User: An arginine sits on a helix at this site, with both an aspartate and another arginine from my antibody Fv nearby. The target is a DUF3263 domain-containing protein from Rhodococcus.

Target: MDSYEEALLDFALRWSGYGGGEDFIFTEFGIPPTTFYQRVLDLVEKRFATLLDTPTREHLRRHCVAKLDCPPMMA

Starting Fv: VH: EVQLVESGGGLVQPGRSLKLSCLASGSSLSIYWMKWIRQAPGKGLEWVASISRAGGYTYYADTVKGRFTISRDNARNTLYLQMTSLRSEDTALYYCAADSPWSPYNSLSFWGPGTVVTVSS VL: EIVLTQSPTTMAASPGEKVTLNCLASSSVKYMTWYQQKSGASPKLWIYGTSNLASGVPNRFSGSGSGTSYSLAISSMEAEDVATYYCLHDSSRTPSTFGAGTKLELK

Computed backbone of the complex, before any changes:
Amino acid sequence: MDSYEEALLDFALRWSGYGGGEDFIFTEFGIPPTTFYQRVLDLVEKRFATLLDTPTREHLRRHCVAKLDCPPMMA
Amino acid sequence: EVQLVESGGGLVQPGRSLKLSCLASGSSLSIYWMKWIRQAPGKGLEWVASISRAGGYTYYADTVKGRFTISRDNARNTLYLQMTSLRSEDTALYYCAADSPWSPYNSLSFWGPGTVVTVSS
Amino acid sequence: EIVLTQSPTTMAASPGEKVTLNCLASSSVKYMTWYQQKSGASPKLWIYGTSNLASGVPNRFSGSGSGTSYSLAISSMEAEDVATYYCLHDSSRTPSTFGAGTKLELK
């Protein structure tokens, strides 16, 4: 896992219980919220991702899927 | 819920090296940003270094930059601080501390008891 | 670099008194974190995100502030509140900064 991927997961973990933090995604990463959630979803679906236990990966997966189904507006 | 125990402190002469360890138990170290914080005798808390969950980001106080290296071995549940070119002003109690993993508000929720480093001729 | 100035340096309060400890940042920050340290012990997380009490912290404690000015208050001083209190400016991707601390004593 490279440092960019680590930063994506860190942000998602910290914000998932607080509404997702989409108002800050562009400021932090320079990408739209939909791109952010797609990238996090791709990361949590890698079976060799060792940072997260299974319940946490599933929580983030559902969080990202929900955000992609109702895309937030870019701030 | 994570318990932290530091080790590796001791008495060393100026210019020498020392490596501190911080062993985590009760939870995987890999979910935490980790910091080293030090406290000189009778003084306040001073941040020394920080490391991200997987080690991709490291940050250092200006007073230690170039001399100290923070690292982690998540497979061994251990955090390290390699200290070189030690000076008398590095004399302190060294704590490792774990940042909350699930909040956008950074907060050092778990601390070890510290390990004493004394740099004296 | 952000500098945190804590005031007063030392404060004494009688049981039942209201206590207010201040932390002034040299430039605007988004939130403040507070730690309690009793003599001979490791620091403990006390208040995070400006106003959230850490687990086990009595409800007589509160935190407030915004921008550059933050405070920790005790509505009614108790003997067990004798400690040094530190404010911390921390964000994951920047250097962390502690204030010098306020020592709270029982009068």

Expert: That is target R14, which forms a salt bridge with VH D99 and lies close to VH R53. Binder residues carry VH or VL, all others are the target's, and numbering is sequential along each chain, with no antibody scheme. The structures and the shifts in binding all come from computation, and none is measured.

User: Would one expect S to F at VH position 30 to bind less well than the starting design?

Expert: Yes, weaker binding is predicted. In CDR-H1, the serine only grazes target T50 and L51, whereas phenylalanine settles against M1, L9, F48, L51 and L52. New hydrogen bonds appear elsewhere, but those from VH G56 to E6 and VH Y57 to S3 disappear, which may outweigh the gains. The starting design remains the incumbent.

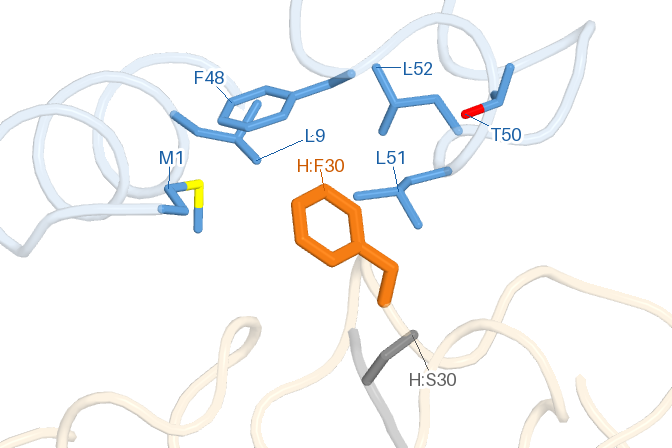
S to F at VH 30, with the old side chain gray, the new one orange, and target residues including M1, L9 and L51 blue. Here and below, any dashes link polar atoms that lie close in one sampled model; the discussion ignores those that don't recur across predictions.

User: How does R to H at VL position 93 alter the interaction?

Expert: The predicted interaction is diminished. This CDR-L3 arginine forms a salt bridge with target E28, and the variant has no reliable placement. Histidine, shorter and mostly neutral, is probably a poor partner for the glutamate.

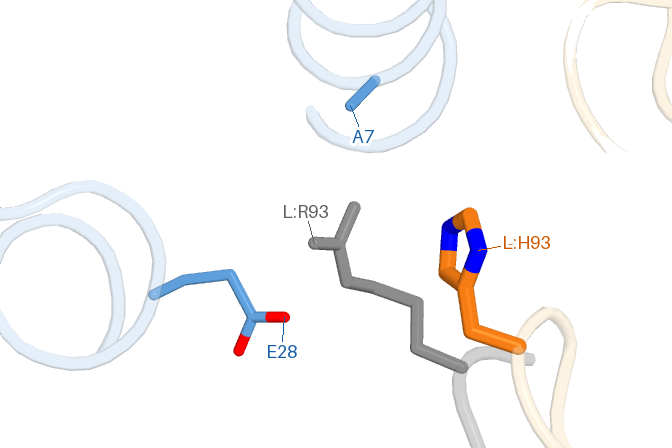
R to H at VL 93, with target A7 and E28.

User: Does G to P at VH position 56 strengthen the binder's hold?

Expert: No, predicted binding gets far weaker. The glycine backbone in CDR-H2 hydrogen-bonds to target E6, and with proline no dependable complex emerges. Proline lacks an amide hydrogen and restricts the backbone, either of which could disrupt that bond.

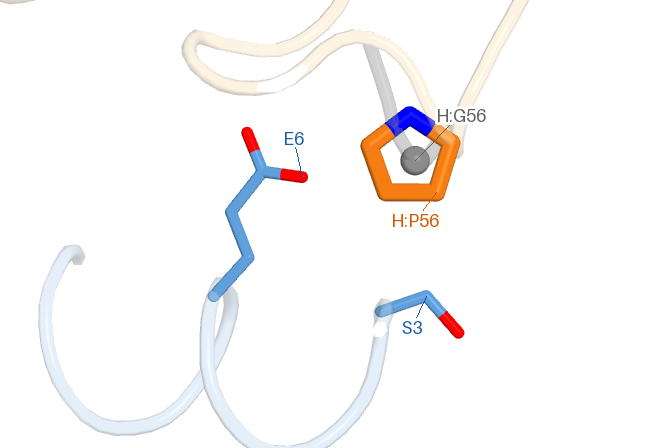
G to P at VH 56, laid onto the earlier pose beside target S3 and E6.

User: Rate G to Y at VH position 56 as positive, negative or null for affinity.

Expert: Positive, by the prediction. Tyrosine keeps the backbone bond to target E6, adds a hydrogen bond to the M1 backbone, and lies against M1, D2, S3 and E6. There seems to be room for a ring that covers the target's N-terminus. This variant becomes the incumbent.

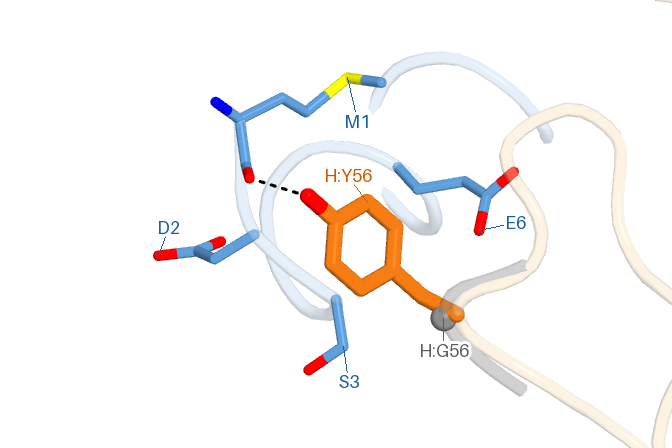
G to Y at VH 56, with target M1, D2, S3 and E6.

User: Determine whether binding rises after S to P at VH position 30 together with A to L at VH position 54.

Expert: No, it is predicted to fall. Proline gives up serine's light touch on target L51. In CDR-H2, leucine keeps alanine's contacts and adds packing against M1 and E6. Meanwhile VH Y57 leaves A7, and VL R93 loses its bridge to E28. Neither change can be blamed alone.

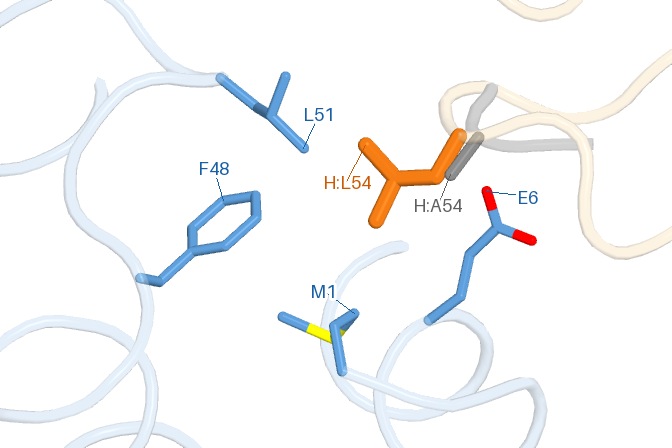
A to L at VH 54, with target M1, E6, F48 and L51.

User: Would one expect Y to N at VH position 57 to bind less well than the incumbent?

Expert: No, comparable binding is expected. Asparagine preserves this CDR-H2 position's packing and hydrogen bond with target S3, and trades contact with A7 for hydrogen bonds to E6. VH Y56 also loses its bond to M1. Gains and losses plausibly cancel, and the tyrosine stays.

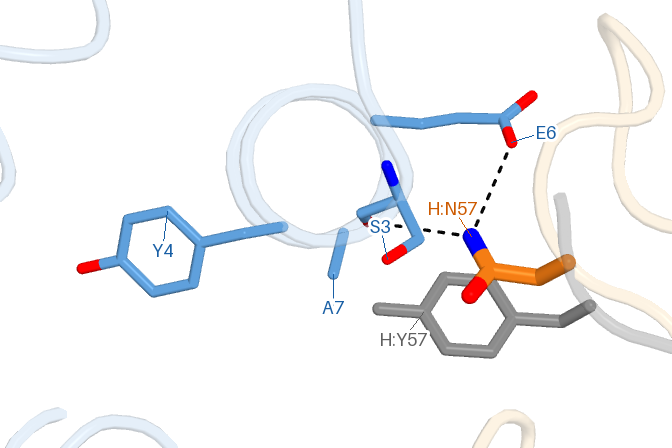
Y to N at VH 57, with target S3, Y4, E6 and A7.

User: State how W to L at VH position 102 alters the interaction.

Expert: The modelled interaction is enhanced. Both side chains rest on target L13 from CDR-H3, so the contacts do not explain the gain. A smaller hydrophobic group may simply fit more easily against the helix. VH L102 joins VH Y56 in the incumbent.

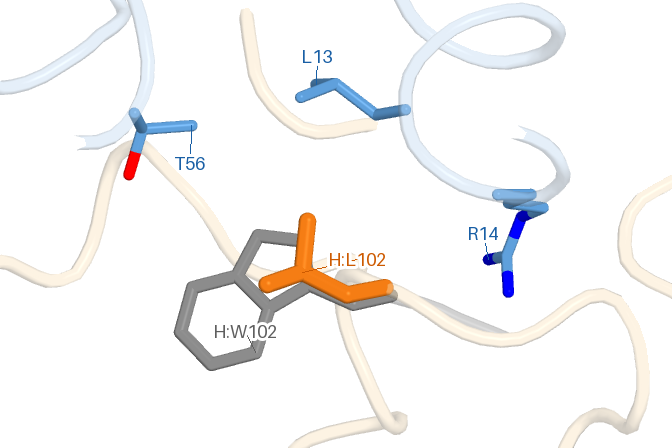
W to L at VH 102, with target L13, R14 and T56.

User: Does I to F at VH position 31 strengthen the hold?

Expert: No, computed binding gets weaker. The CDR-H1 isoleucine just brushes target L51, while phenylalanine presses against L52 and D53. A bulky nonpolar ring beside an aspartate may cost more than the added packing returns.

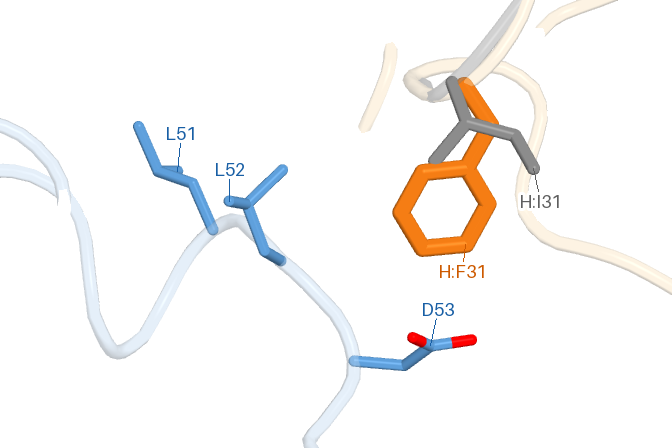
I to F at VH 31, with target L51, L52 and D53.

User: Rate S to F at VH position 30 for affinity, now on the current incumbent.

Expert: Most likely null, as computed. Here the serine packs against target L51 and hydrogen-bonds to its backbone. Phenylalanine exchanges that bond for wider contact with M1, L9, L51 and L52, and VH S103 gains a hydrogen bond to Y18. The trade looks even, so the serine stays.

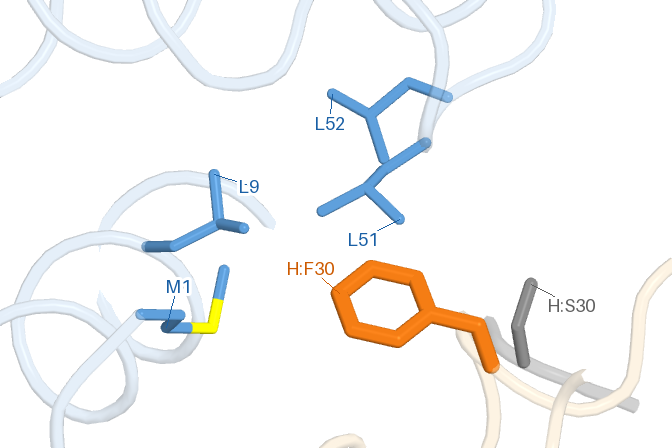
S to F at VH 30, with target M1, L9, L51 and L52.

User: Determine whether binding rises after D to S at VH position 99.

Expert: No, it falls steeply in the prediction. The CDR-H3 aspartate pairs with target R14, and the serine variant cannot be placed with confidence. A short, neutral side chain presumably cannot replace that charge.

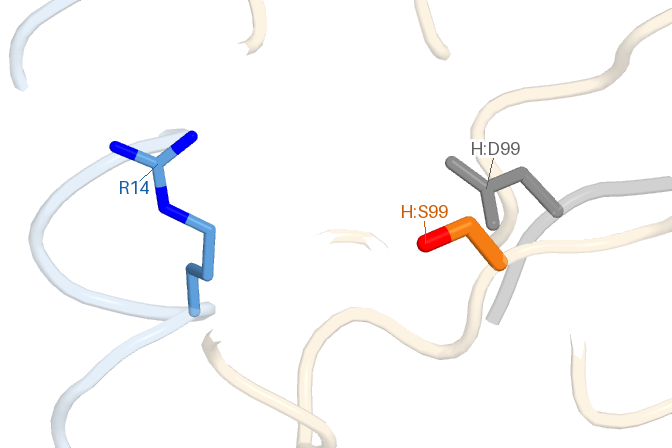
D to S at VH 99, with target R14.

User: Is weaker binding expected from R to N at VL position 93?

Expert: Yes, much weaker binding is predicted. Asparagine cannot make arginine's salt bridge to target E28, and the bound arrangement becomes uncertain. Together with the histidine round, this suggests a need for a long, positive side chain.

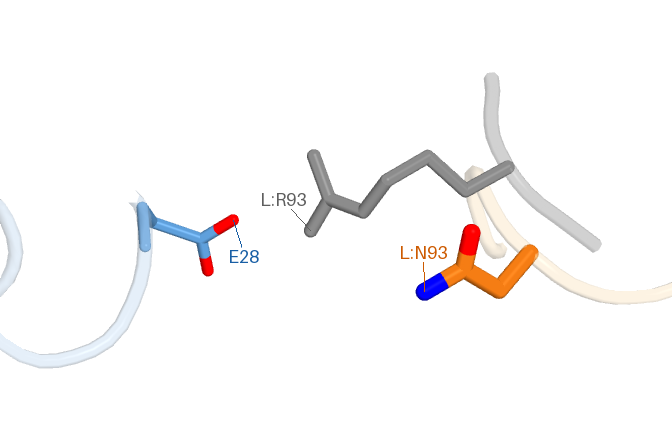
R to N at VL 93, laid onto the earlier pose beside target E28.

User: How does P to M at VH position 104 alter the interaction?

Expert: The predicted interaction is greatly diminished. Proline nestles against target W15 and Y18, whereas methionine yields no trustworthy pose. The rigid ring probably both suits those aromatic residues and shapes CDR-H3.

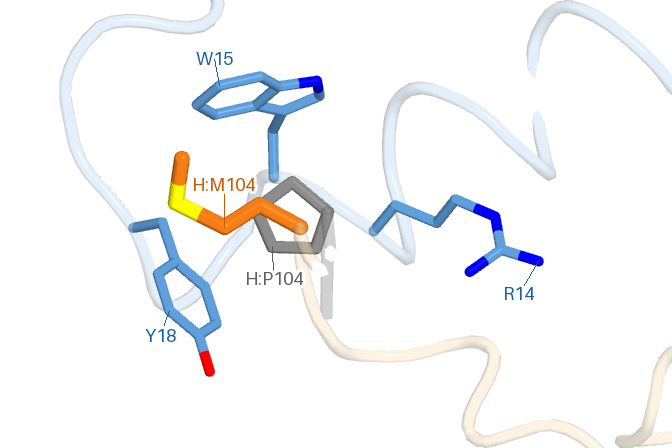
P to M at VH 104, laid onto the earlier pose beside target R14, W15 and Y18.

User: Does S to G at VH position 100, with L to P at VH position 102, strengthen the hold?

Expert: No, modelled binding gets far weaker. In the incumbent, the serine backbone hydrogen-bonds to target R14 and the leucine meets L13. The variant's contacts are too uncertain to read. Glycine loosens a backbone and proline constrains it, so either could distort the loop.

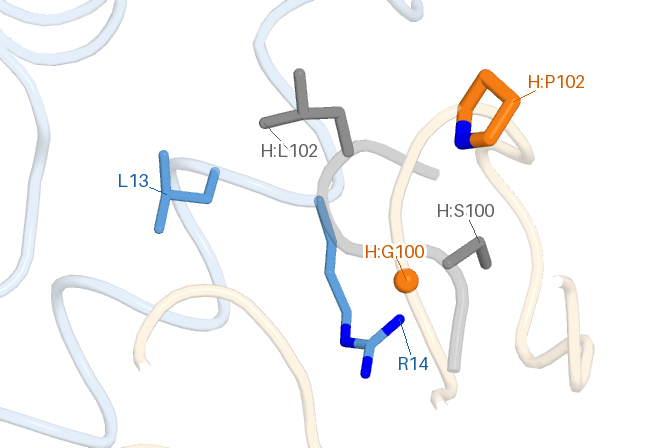
S to G at VH 100 and L to P at VH 102, laid onto the earlier pose beside target L13 and R14.

User: Rate P to N at VH position 101 plus N to T at VH position 106.

Expert: Strongly negative for predicted affinity. VH position 101 skims target L13 and R14 before and after, and VH position 106 loses only a faint touch on R14. The larger losses are indirect: VH R53 and VH L102 both leave L13, and VH S100 loses its bond to R14. One or both original residues may support the shape of CDR-H3.

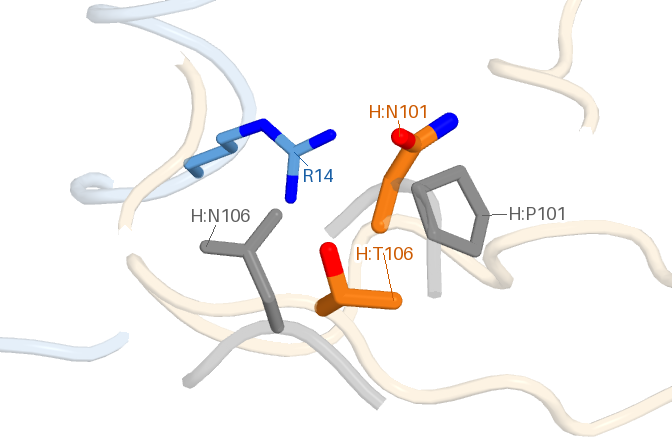
P to N at VH 101 and N to T at VH 106, with target R14.

User: Determine whether binding rises after L to R at VH position 102.

Expert: No, it is predicted to fall sharply. Leucine sits against target L13, and with arginine no convincing complex forms. A positive charge likely suits neither that hydrophobic partner nor the neighbouring R14.

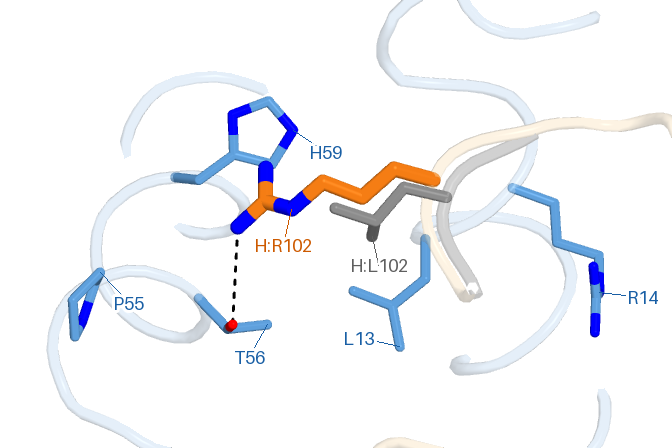
L to R at VH 102, with target residues including L13, R14 and T56.

User: Would one expect D to G at VH position 99, with S to N at VH position 100, to bind less well?

Expert: Yes, far weaker binding is expected. Both original residues hold target R14, by a salt bridge and a backbone hydrogen bond respectively, and the variant's position is unresolved. Losing the charge could be enough, judging by the earlier round at VH 99, though this pair does not separate the effects.

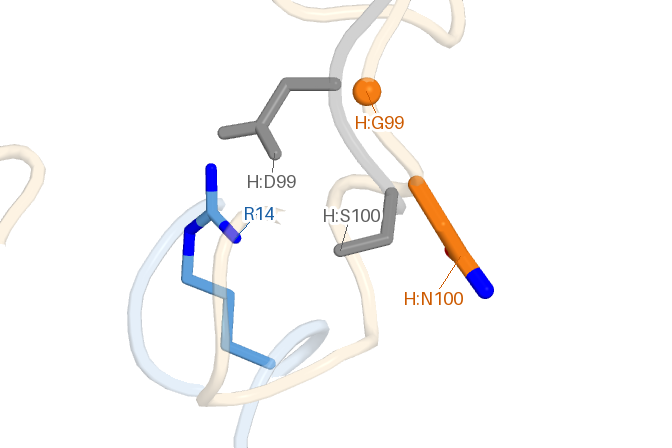
D to G at VH 99 and S to N at VH 100, laid onto the earlier pose beside target R14.

User: State how S to F at VH position 30, with I to M at VH position 31, alters the interaction.

Expert: The computed interaction is enhanced, and both changes are kept. Phenylalanine again trades serine's hydrogen bond for packing against target M1, L9, L51 and L52. Methionine lightly touches L52 and T56, where isoleucine brushes L51. VH S103 gains its bond to Y18, and VH Y57 leaves A7. Phenylalanine alone is neutral on this incumbent, so methionine makes the difference in its company. Its sparse contacts do not show why, though its flexibility may help accommodate the ring.

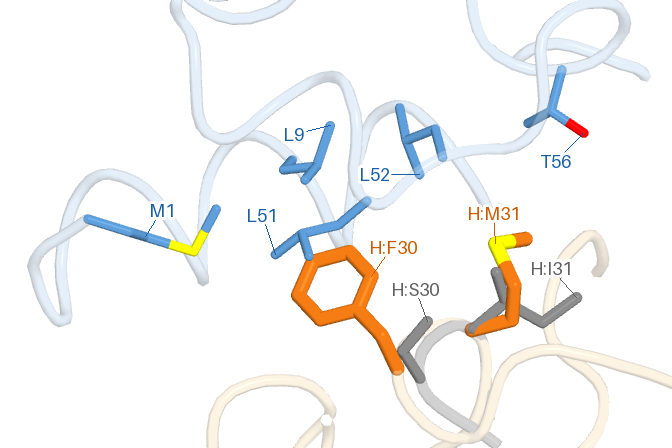
S to F at VH 30 and I to M at VH 31, with target M1, L9, L51, L52 and T56.

User: Which design is best overall, and what does this target want from a binder?

Expert: The best carries VH F30, VH M31, VH Y56 and VH L102. It is predicted to bind far better than the start, with a confidently modelled interface.

Final Fv: VH: EVQLVESGGGLVQPGRSLKLSCLASGSSLFMYWMKWIRQAPGKGLEWVASISRAGYYTYYADTVKGRFTISRDNARNTLYLQMTSLRSEDTALYYCAADSPLSPYNSLSFWGPGTVVTVSS VL: EIVLTQSPTTMAASPGEKVTLNCLASSSVKYMTWYQQKSGASPKLWIYGTSNLASGVPNRFSGSGSGTSYSLAISSMEAEDVATYYCLHDSSRTPSTFGAGTKLELK

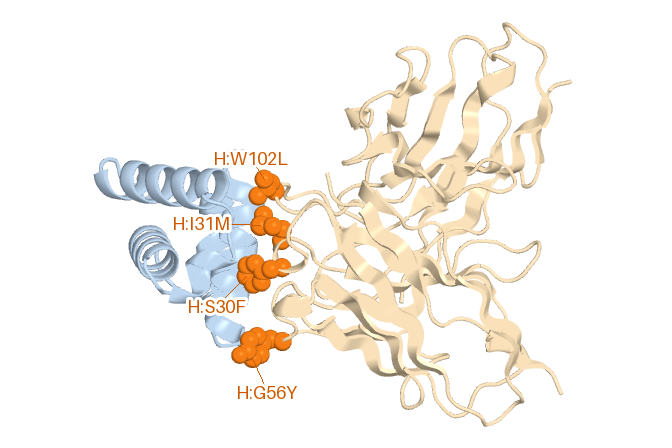
The whole final complex, with the target pale blue, the binder pale orange, and side chains that differ from the start as orange spheres.

The predictions favor a CDR-H3 built around target R14, with an aspartate at VH 99 and backbone hydrogen bonds from VH S100 and VH S103. Beside these, they favor a compact hydrophobic residue at VH 102 for L13, and proline at VH 104 for W15 and Y18.

Target D10 is met by VH W33 and VH R53, neither varied here, and E6 by hydrogen bonds from CDR-H2. Tyrosine at VH 56 suits the target's N-terminus, while VH 57 accepts tyrosine or asparagine. Phenylalanine at VH 30 covers the hydrophobic patch around L51, but helps in these rounds only alongside VH M31. Arginine is preferred at VL 93, although its bridge to E28 is not among the final design's contacts.

The predictions disfavor removing the charge at VH 99 or VL 93, placing proline at VH 56, arginine at VH 102 or phenylalanine at VH 31, and making changes likely to reshape CDR-H3.